# Side-chain changes in a nanobody against S-adenosylmethionine tRNA ribosyltransferase

The site on this bacterial S-adenosylmethionine tRNA ribosyltransferase posed a mixed chemical problem: a binder had to cover helical alanines and leucines, flanked by loops, while accommodating a neighbouring glutamate and glutamine. All structures and binding outcomes were computed, and none was measured experimentally.

Target sequence: MDQIPLPPNAPALLAALLATRRPEASICPSELARVLAEQAGEPQAWRRWMPAAREAAVTLARLGRVRITQGAIERSPDEPMRGAIRIRRGPGFESL

Starting nanobody: QVQLVESGGGSVQAGGSLRLSCAASGSFVDDMVMGWYRQAPGKQRELVAAIASGGVTKYADFVKGRFTISRDNAKNTVYLQMNSLKPEDTAVYYCKASLTFSGGSEGDYAYWGQGTQVTVSS

Residues were numbered sequentially along each chain, without an antibody numbering scheme. Each trial altered the nanobody and was compared with the incumbent, the best design up to that point.

## Trial 1: V33H, A52Q, Y109L

With V33H, A52Q and Y109L, the nanobody was predicted to bind more weakly. Its V33 and A52 had rested against target Q39, and its Y109 against target T20. The variant could not be placed reliably, but two larger side chains may have crowded the glutamine. The starting design remained the incumbent.

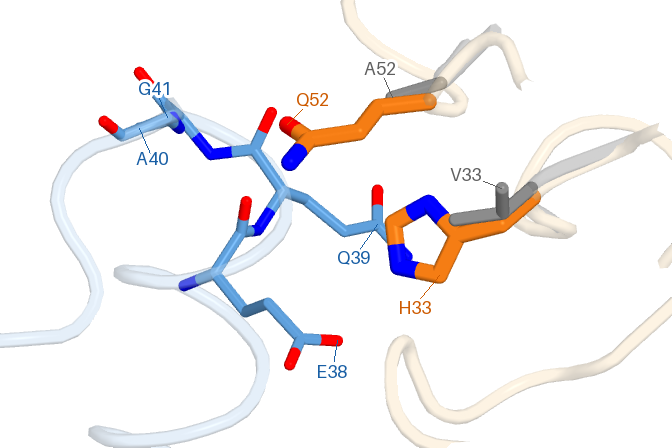
V33H and A52Q, overlaid on the earlier pose near target E38 to G41, with old side chains gray, new ones orange and target residues blue. The close-ups each come from a single predicted structure, whose polar contacts are dashed; the discussion ignores those that don't recur across predictions.

## Trial 2: F28I, F101W, D108N

The changes F28I, F101W and D108N underperformed in silico and were discarded. In CDR1, F28 had covered target A15, A16 and L96. In CDR3, F101 had lain against target E38 and hydrogen-bonded to it through its backbone, while D108 had no stable contact. No dependable pose emerged to show whether either ring replacement was responsible.

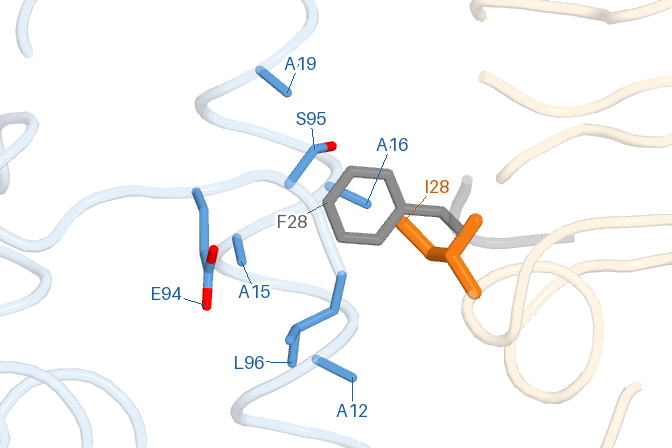
F28I beside target A12, A15, A16, A19 and E94 to L96.

## Trial 3: F28T, S53L

Together, F28T and S53L were predicted to weaken binding, so neither was kept. The variant's position was uncertain. Threonine offered less nonpolar surface than phenylalanine to the target's alanines, and leucine added bulk in CDR2, where S53 had only grazed target N9 and Q39.

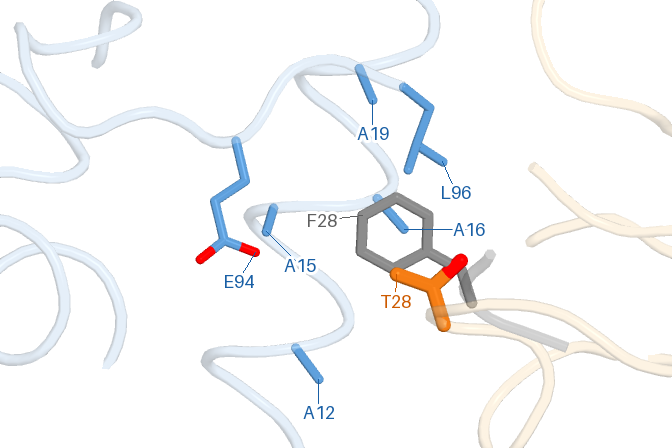
F28T beside target A15, A16 and L96.

## Trial 4: S27A, E106D, Y109F

A variant carrying S27A, E106D and Y109F underperformed in silico and was dropped. Binder S27 had contacted target L96, Y109 had contacted target T20, and E106 had brushed target R21. Removing two hydroxyls and shortening an acid left no reliable pose, a result the earlier contacts did not readily explain.

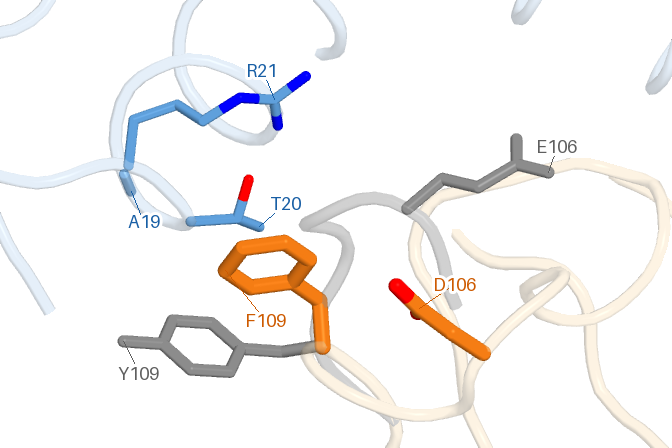
Y109F and E106D, overlaid on the earlier pose near target A19, T20 and R21.

## Trial 5: L99V, T100S, F101Y

Weaker binding was predicted for L99V, T100S and F101Y, which were set aside. Binder L99 had packed against target A16 and L17, with a backbone hydrogen bond to target Q39. Binder T100 had contacted target V35 and E38, hydrogen-bonding to the latter, which F101 also engaged. Shortening two side chains may have loosened this CDR3 segment, although the new arrangement was unresolved.

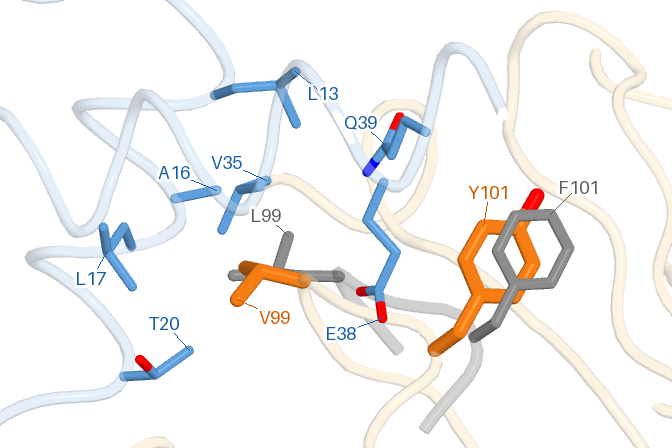
L99V and F101Y near target A16, L17, V35, E38 and Q39.

## Trial 6: S27T, F101W

The pair S27T and F101W was predicted to weaken binding and was rejected. It enlarged the residues facing target L96 and E38, respectively. Either fit could have suffered, but without a trustworthy pose the cause stayed open.

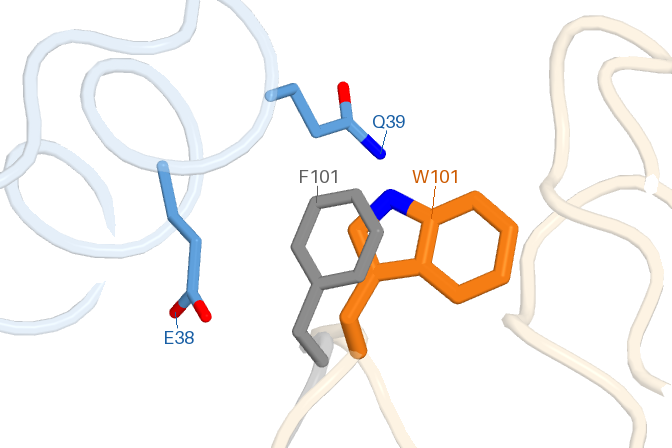
F101W beside target E38 and Q39.

## Trial 7: S53F, T100I, F101W

Combining S53F, T100I and F101W gave a design that underperformed in silico and was not retained. Isoleucine lacked a hydroxyl like that of T100, which had hydrogen-bonded to target E38, and the two larger rings added bulk near target E38 and Q39. A poorer match to this polar pair was plausible, though the complex could not be modelled with confidence.

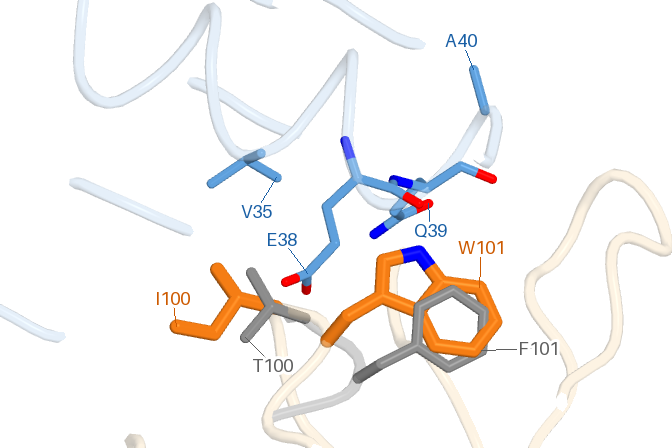
T100I and F101W, overlaid on the earlier pose near target V35, E38, Q39 and A40.

## Trial 8: D31H, G54V, G107V

With D31H, G54V and G107V, the nanobody was predicted to bind much more tightly, and this variant became the incumbent. H31 kept the aspartate's contacts with target N9 and L13 and its backbone hydrogen bond to target Q39, while also reaching target A12. V54 packed against target L6 and P8, where glycine had made no stable contact. Position 107 went from skimming target T20 and R21 to forming a backbone hydrogen bond with R21.

Broader coverage of nonpolar surface and removal of a charge beside target L13 probably helped, but the three contributions could not be separated.

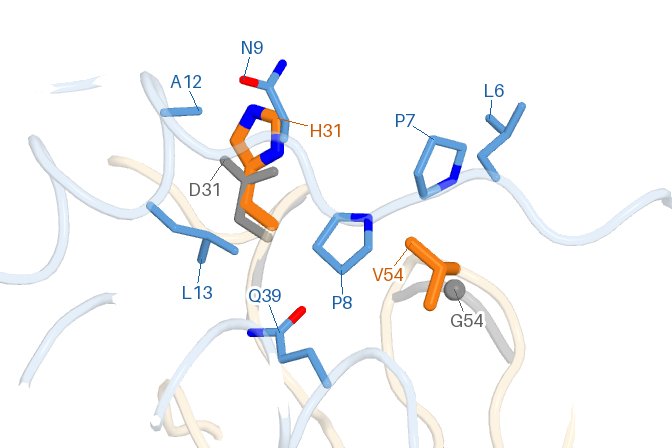
D31H and G54V near target L6, P8, N9, A12, L13 and Q39.

## Trial 9: F28T, V54D

F28T with V54D underperformed by a wide margin in silico, leaving the incumbent in place. F28 had covered target A15 and A16, and V54 had covered target L6 and P8. No credible pose was found. Both changes put polar groups at nonpolar contacts, where an aspartate would be especially costly to strip of water.

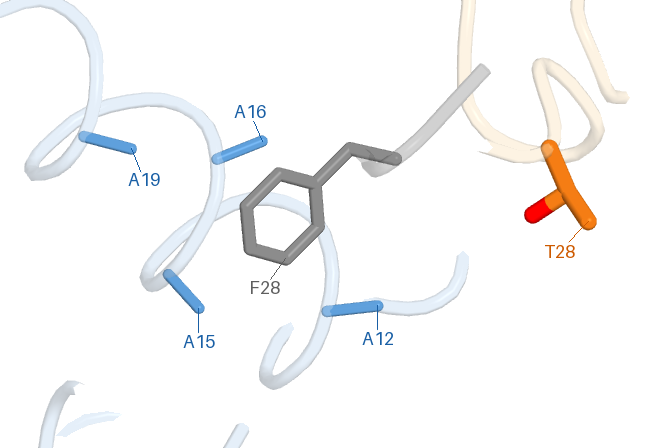
F28T, overlaid on the earlier pose near target A12, A15, A16 and A19.

## Trial 10: S53H, V56F, V107W

S53H, V56F and V107W were predicted to weaken binding sharply and were abandoned. H53 only grazed target P7, P8 and Q39, and F56 met the same target residues as valine, A40 and G41. W107 packed against target L17, R21 and V35, and its backbone hydrogen bond moved from R21 to T20. These wider contacts did not explain the predicted loss.

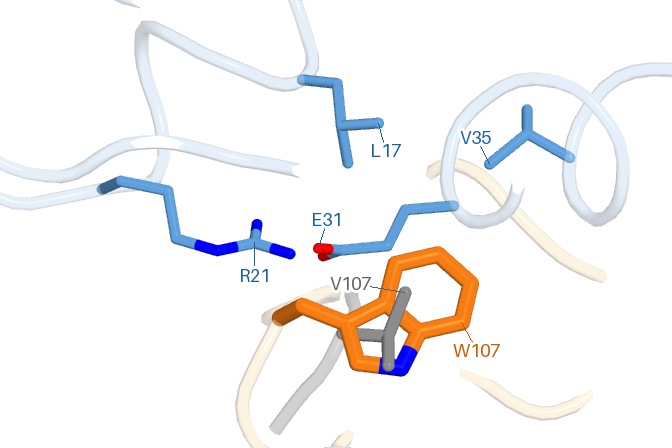
V107W near target L17, R21, E31 and V35.

## Trial 11: A52S, S102G

The design with A52S and S102G outperformed the incumbent in silico and replaced it. S52 retained alanine's packing against target Q39 and added a hydrogen bond to that residue's backbone. Neighbouring binder S53 also gained hydrogen bonds to Q39, including one through its backbone, while V54 lost contact with target L6. Position 102 touched target E38 only lightly, before and after.

A small hydroxyl-bearing side chain appeared to suit the space beside the glutamine, although a contribution from the more flexible glycine could not be excluded.

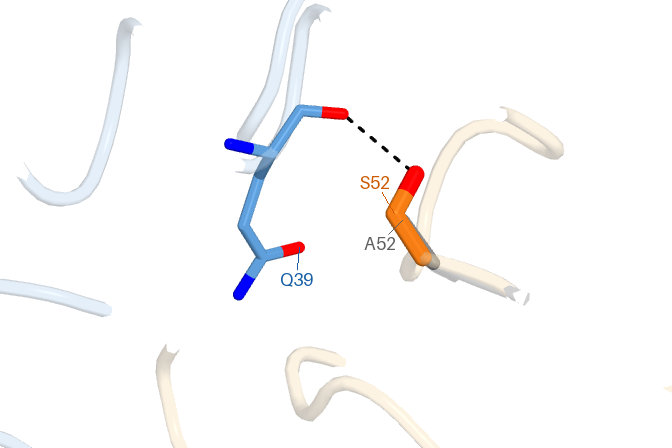
A52S beside target Q39.

## Trial 12: F28V, S53L

Much weaker binding was predicted for F28V with S53L, and both were discarded. V28 contacted target A16 and L96, whereas F28 had covered target A15, A16 and S95. L53 made only glancing contact with target Q39, forfeiting the serine's hydrogen bonds, and V54 came away from target P8. The loosening of CDR2 and the missing ring were both plausible causes.

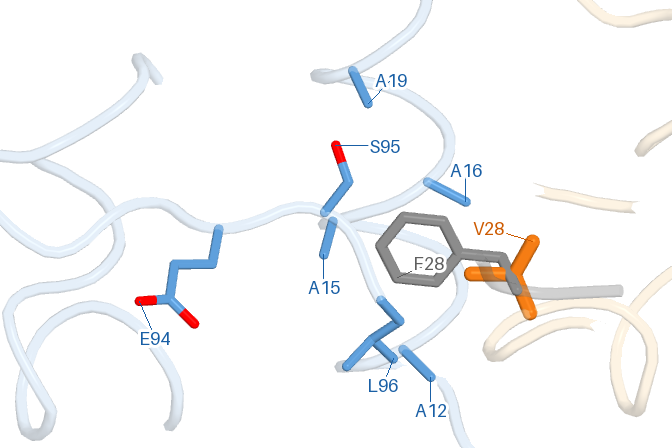
F28V near target A15, A16, S95 and L96.

## Trial 13: V33L, G102V, V107I

The combination V33L, G102V and V107I underperformed heavily in silico and was not adopted. Despite its greater length, L33 hardly reached target Q39, against which valine had packed. V102 stayed marginal at target E38. Like valine in the incumbent, I107 made only light contacts, now with target L17, R21, E31 and R34. Binder L99 gained target V35. Poorer packing at the glutamine may have mattered, but the contacts accounted poorly for so large an effect.

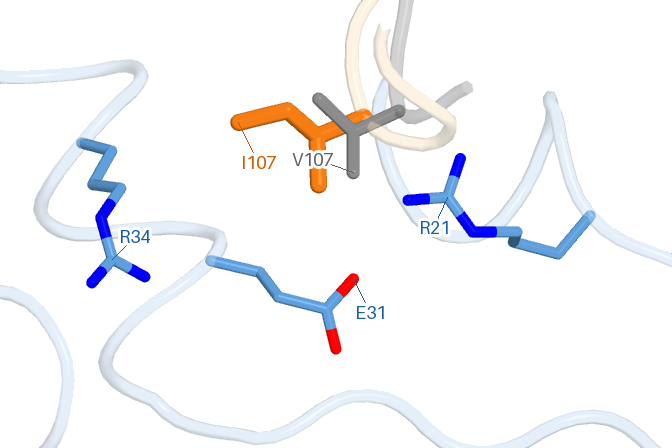
V107I near target R21, E31 and R34.

## Trial 14: H31N, S52N

H31N and S52N were predicted to weaken binding greatly, and the incumbent stood. H31 had spanned target N9, A12 and L13, and both it and S52 had hydrogen-bonded to target Q39. The variant lacked a reliable pose. Asparagine could also form hydrogen bonds, but it may have covered too little at position 31 or needed too much room at 52.

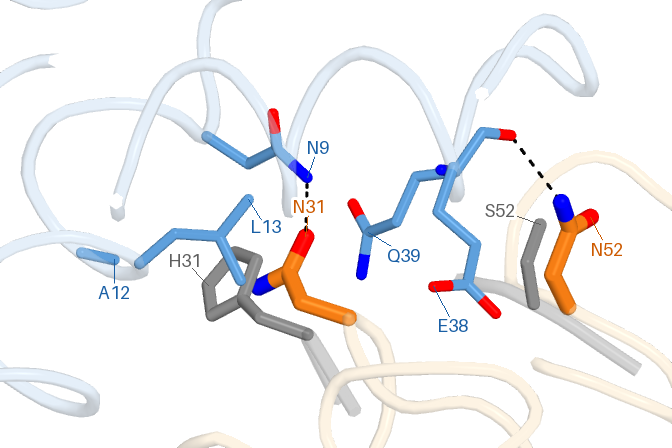
H31N and S52N near target N9, A12, L13, E38 and Q39.

## Trial 15: S52L, S53L, V54W

With S52L, S53L and V54W, the nanobody was predicted to bind far more weakly, so the changes were rejected. They removed both serine hydroxyls beside target Q39 and put a large ring where valine had met target P8. Lost hydrogen bonds and crowding were likely explanations, though no dependable structure supported either.

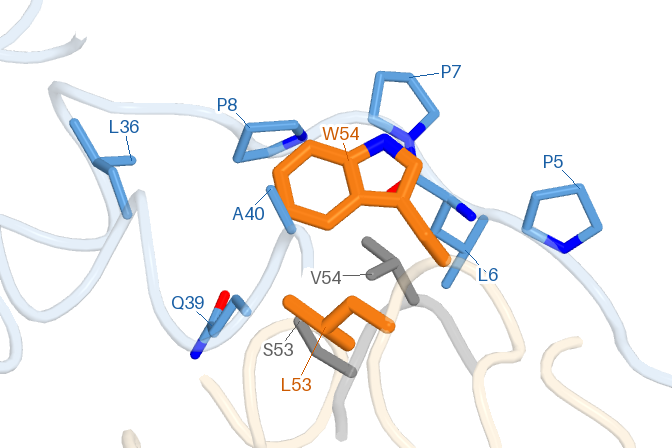
V54W and S53L near target P5 to P8, L36, Q39 and A40.

## Trial 16: F28I, H31F, V54G

F28I, H31F and V54G underperformed severely in silico and were not carried forward. The nanobody shifted, leaving I28 against target A12 instead of A15, A16 and S95. Neither F31 nor G54 held a stable contact, and binder V33 and S52 lost their interactions with target Q39. Binder V29, V107 and Y109 gained target L13, R21 and L17, respectively, which apparently did not compensate.

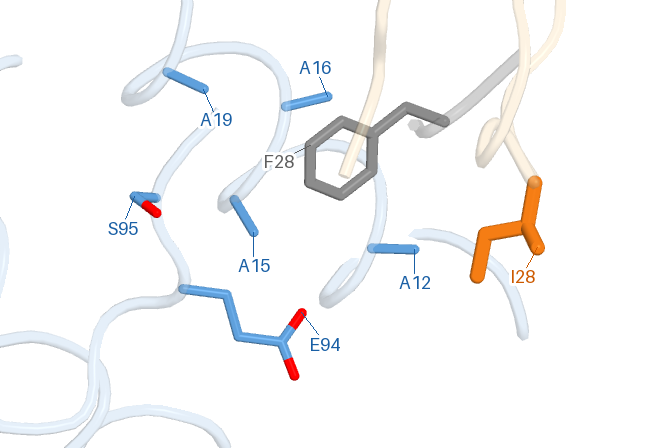
F28I near target A12, A15, A16, A19, E94 and S95.

## The resulting design

The best design came from trial 11 and carried D31H, A52S, G54V, S102G and G107V. It was predicted to bind much more tightly than the starting nanobody, with moderate confidence in the modelled interface.

Final nanobody: QVQLVESGGGSVQAGGSLRLSCAASGSFVDHMVMGWYRQAPGKQRELVAAISSVGVTKYADFVKGRFTISRDNAKNTVYLQMNSLKPEDTAVYYCKASLTFGGGSEVDYAYWGQGTQVTVSS

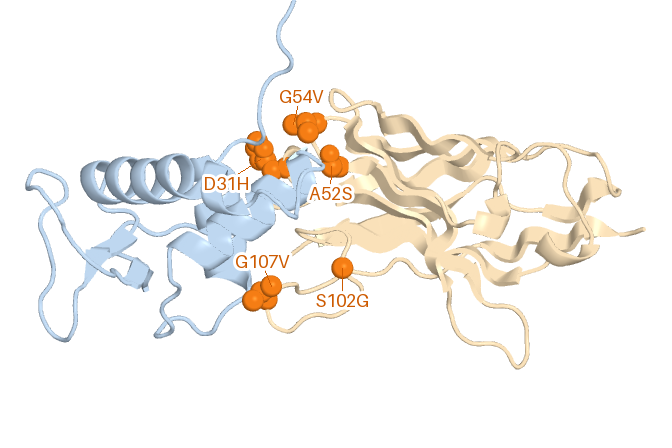
The final complex, with the target pale blue, the nanobody pale orange and side chains differing from the start as orange spheres.

## What the predictions favored at this site

Because no change was tested alone, these preferences remained inferences. The predictions favored compact residues around target Q39: valine at binder position 33 for packing, and serines at 52 and 53 for hydrogen bonding. Binder H31 and L99 added backbone hydrogen bonds to the same glutamine.

On the target's helical surface, they favored phenylalanine at binder position 28 over A15 and A16, histidine at 31 against A12 and L13, and leucine at 99 against A16 and L17. Binder T100 and F101 served the target's V35 and E38 patch. At the edges, the preferred design placed valines at 54 and 56 against target P8 and A40, S27 against target L96, and Y109 against target T20. G102 and V107 made little direct contact.

The predictions disfavored combinations that removed the ring at binder position 28, enlarged 33, 52, 53 or 101, or replaced V54 with a charged, bulky or absent side chain. Overall, they favored close nonpolar coverage around a hydrogen-bonded target Q39, with little extra bulk beside it.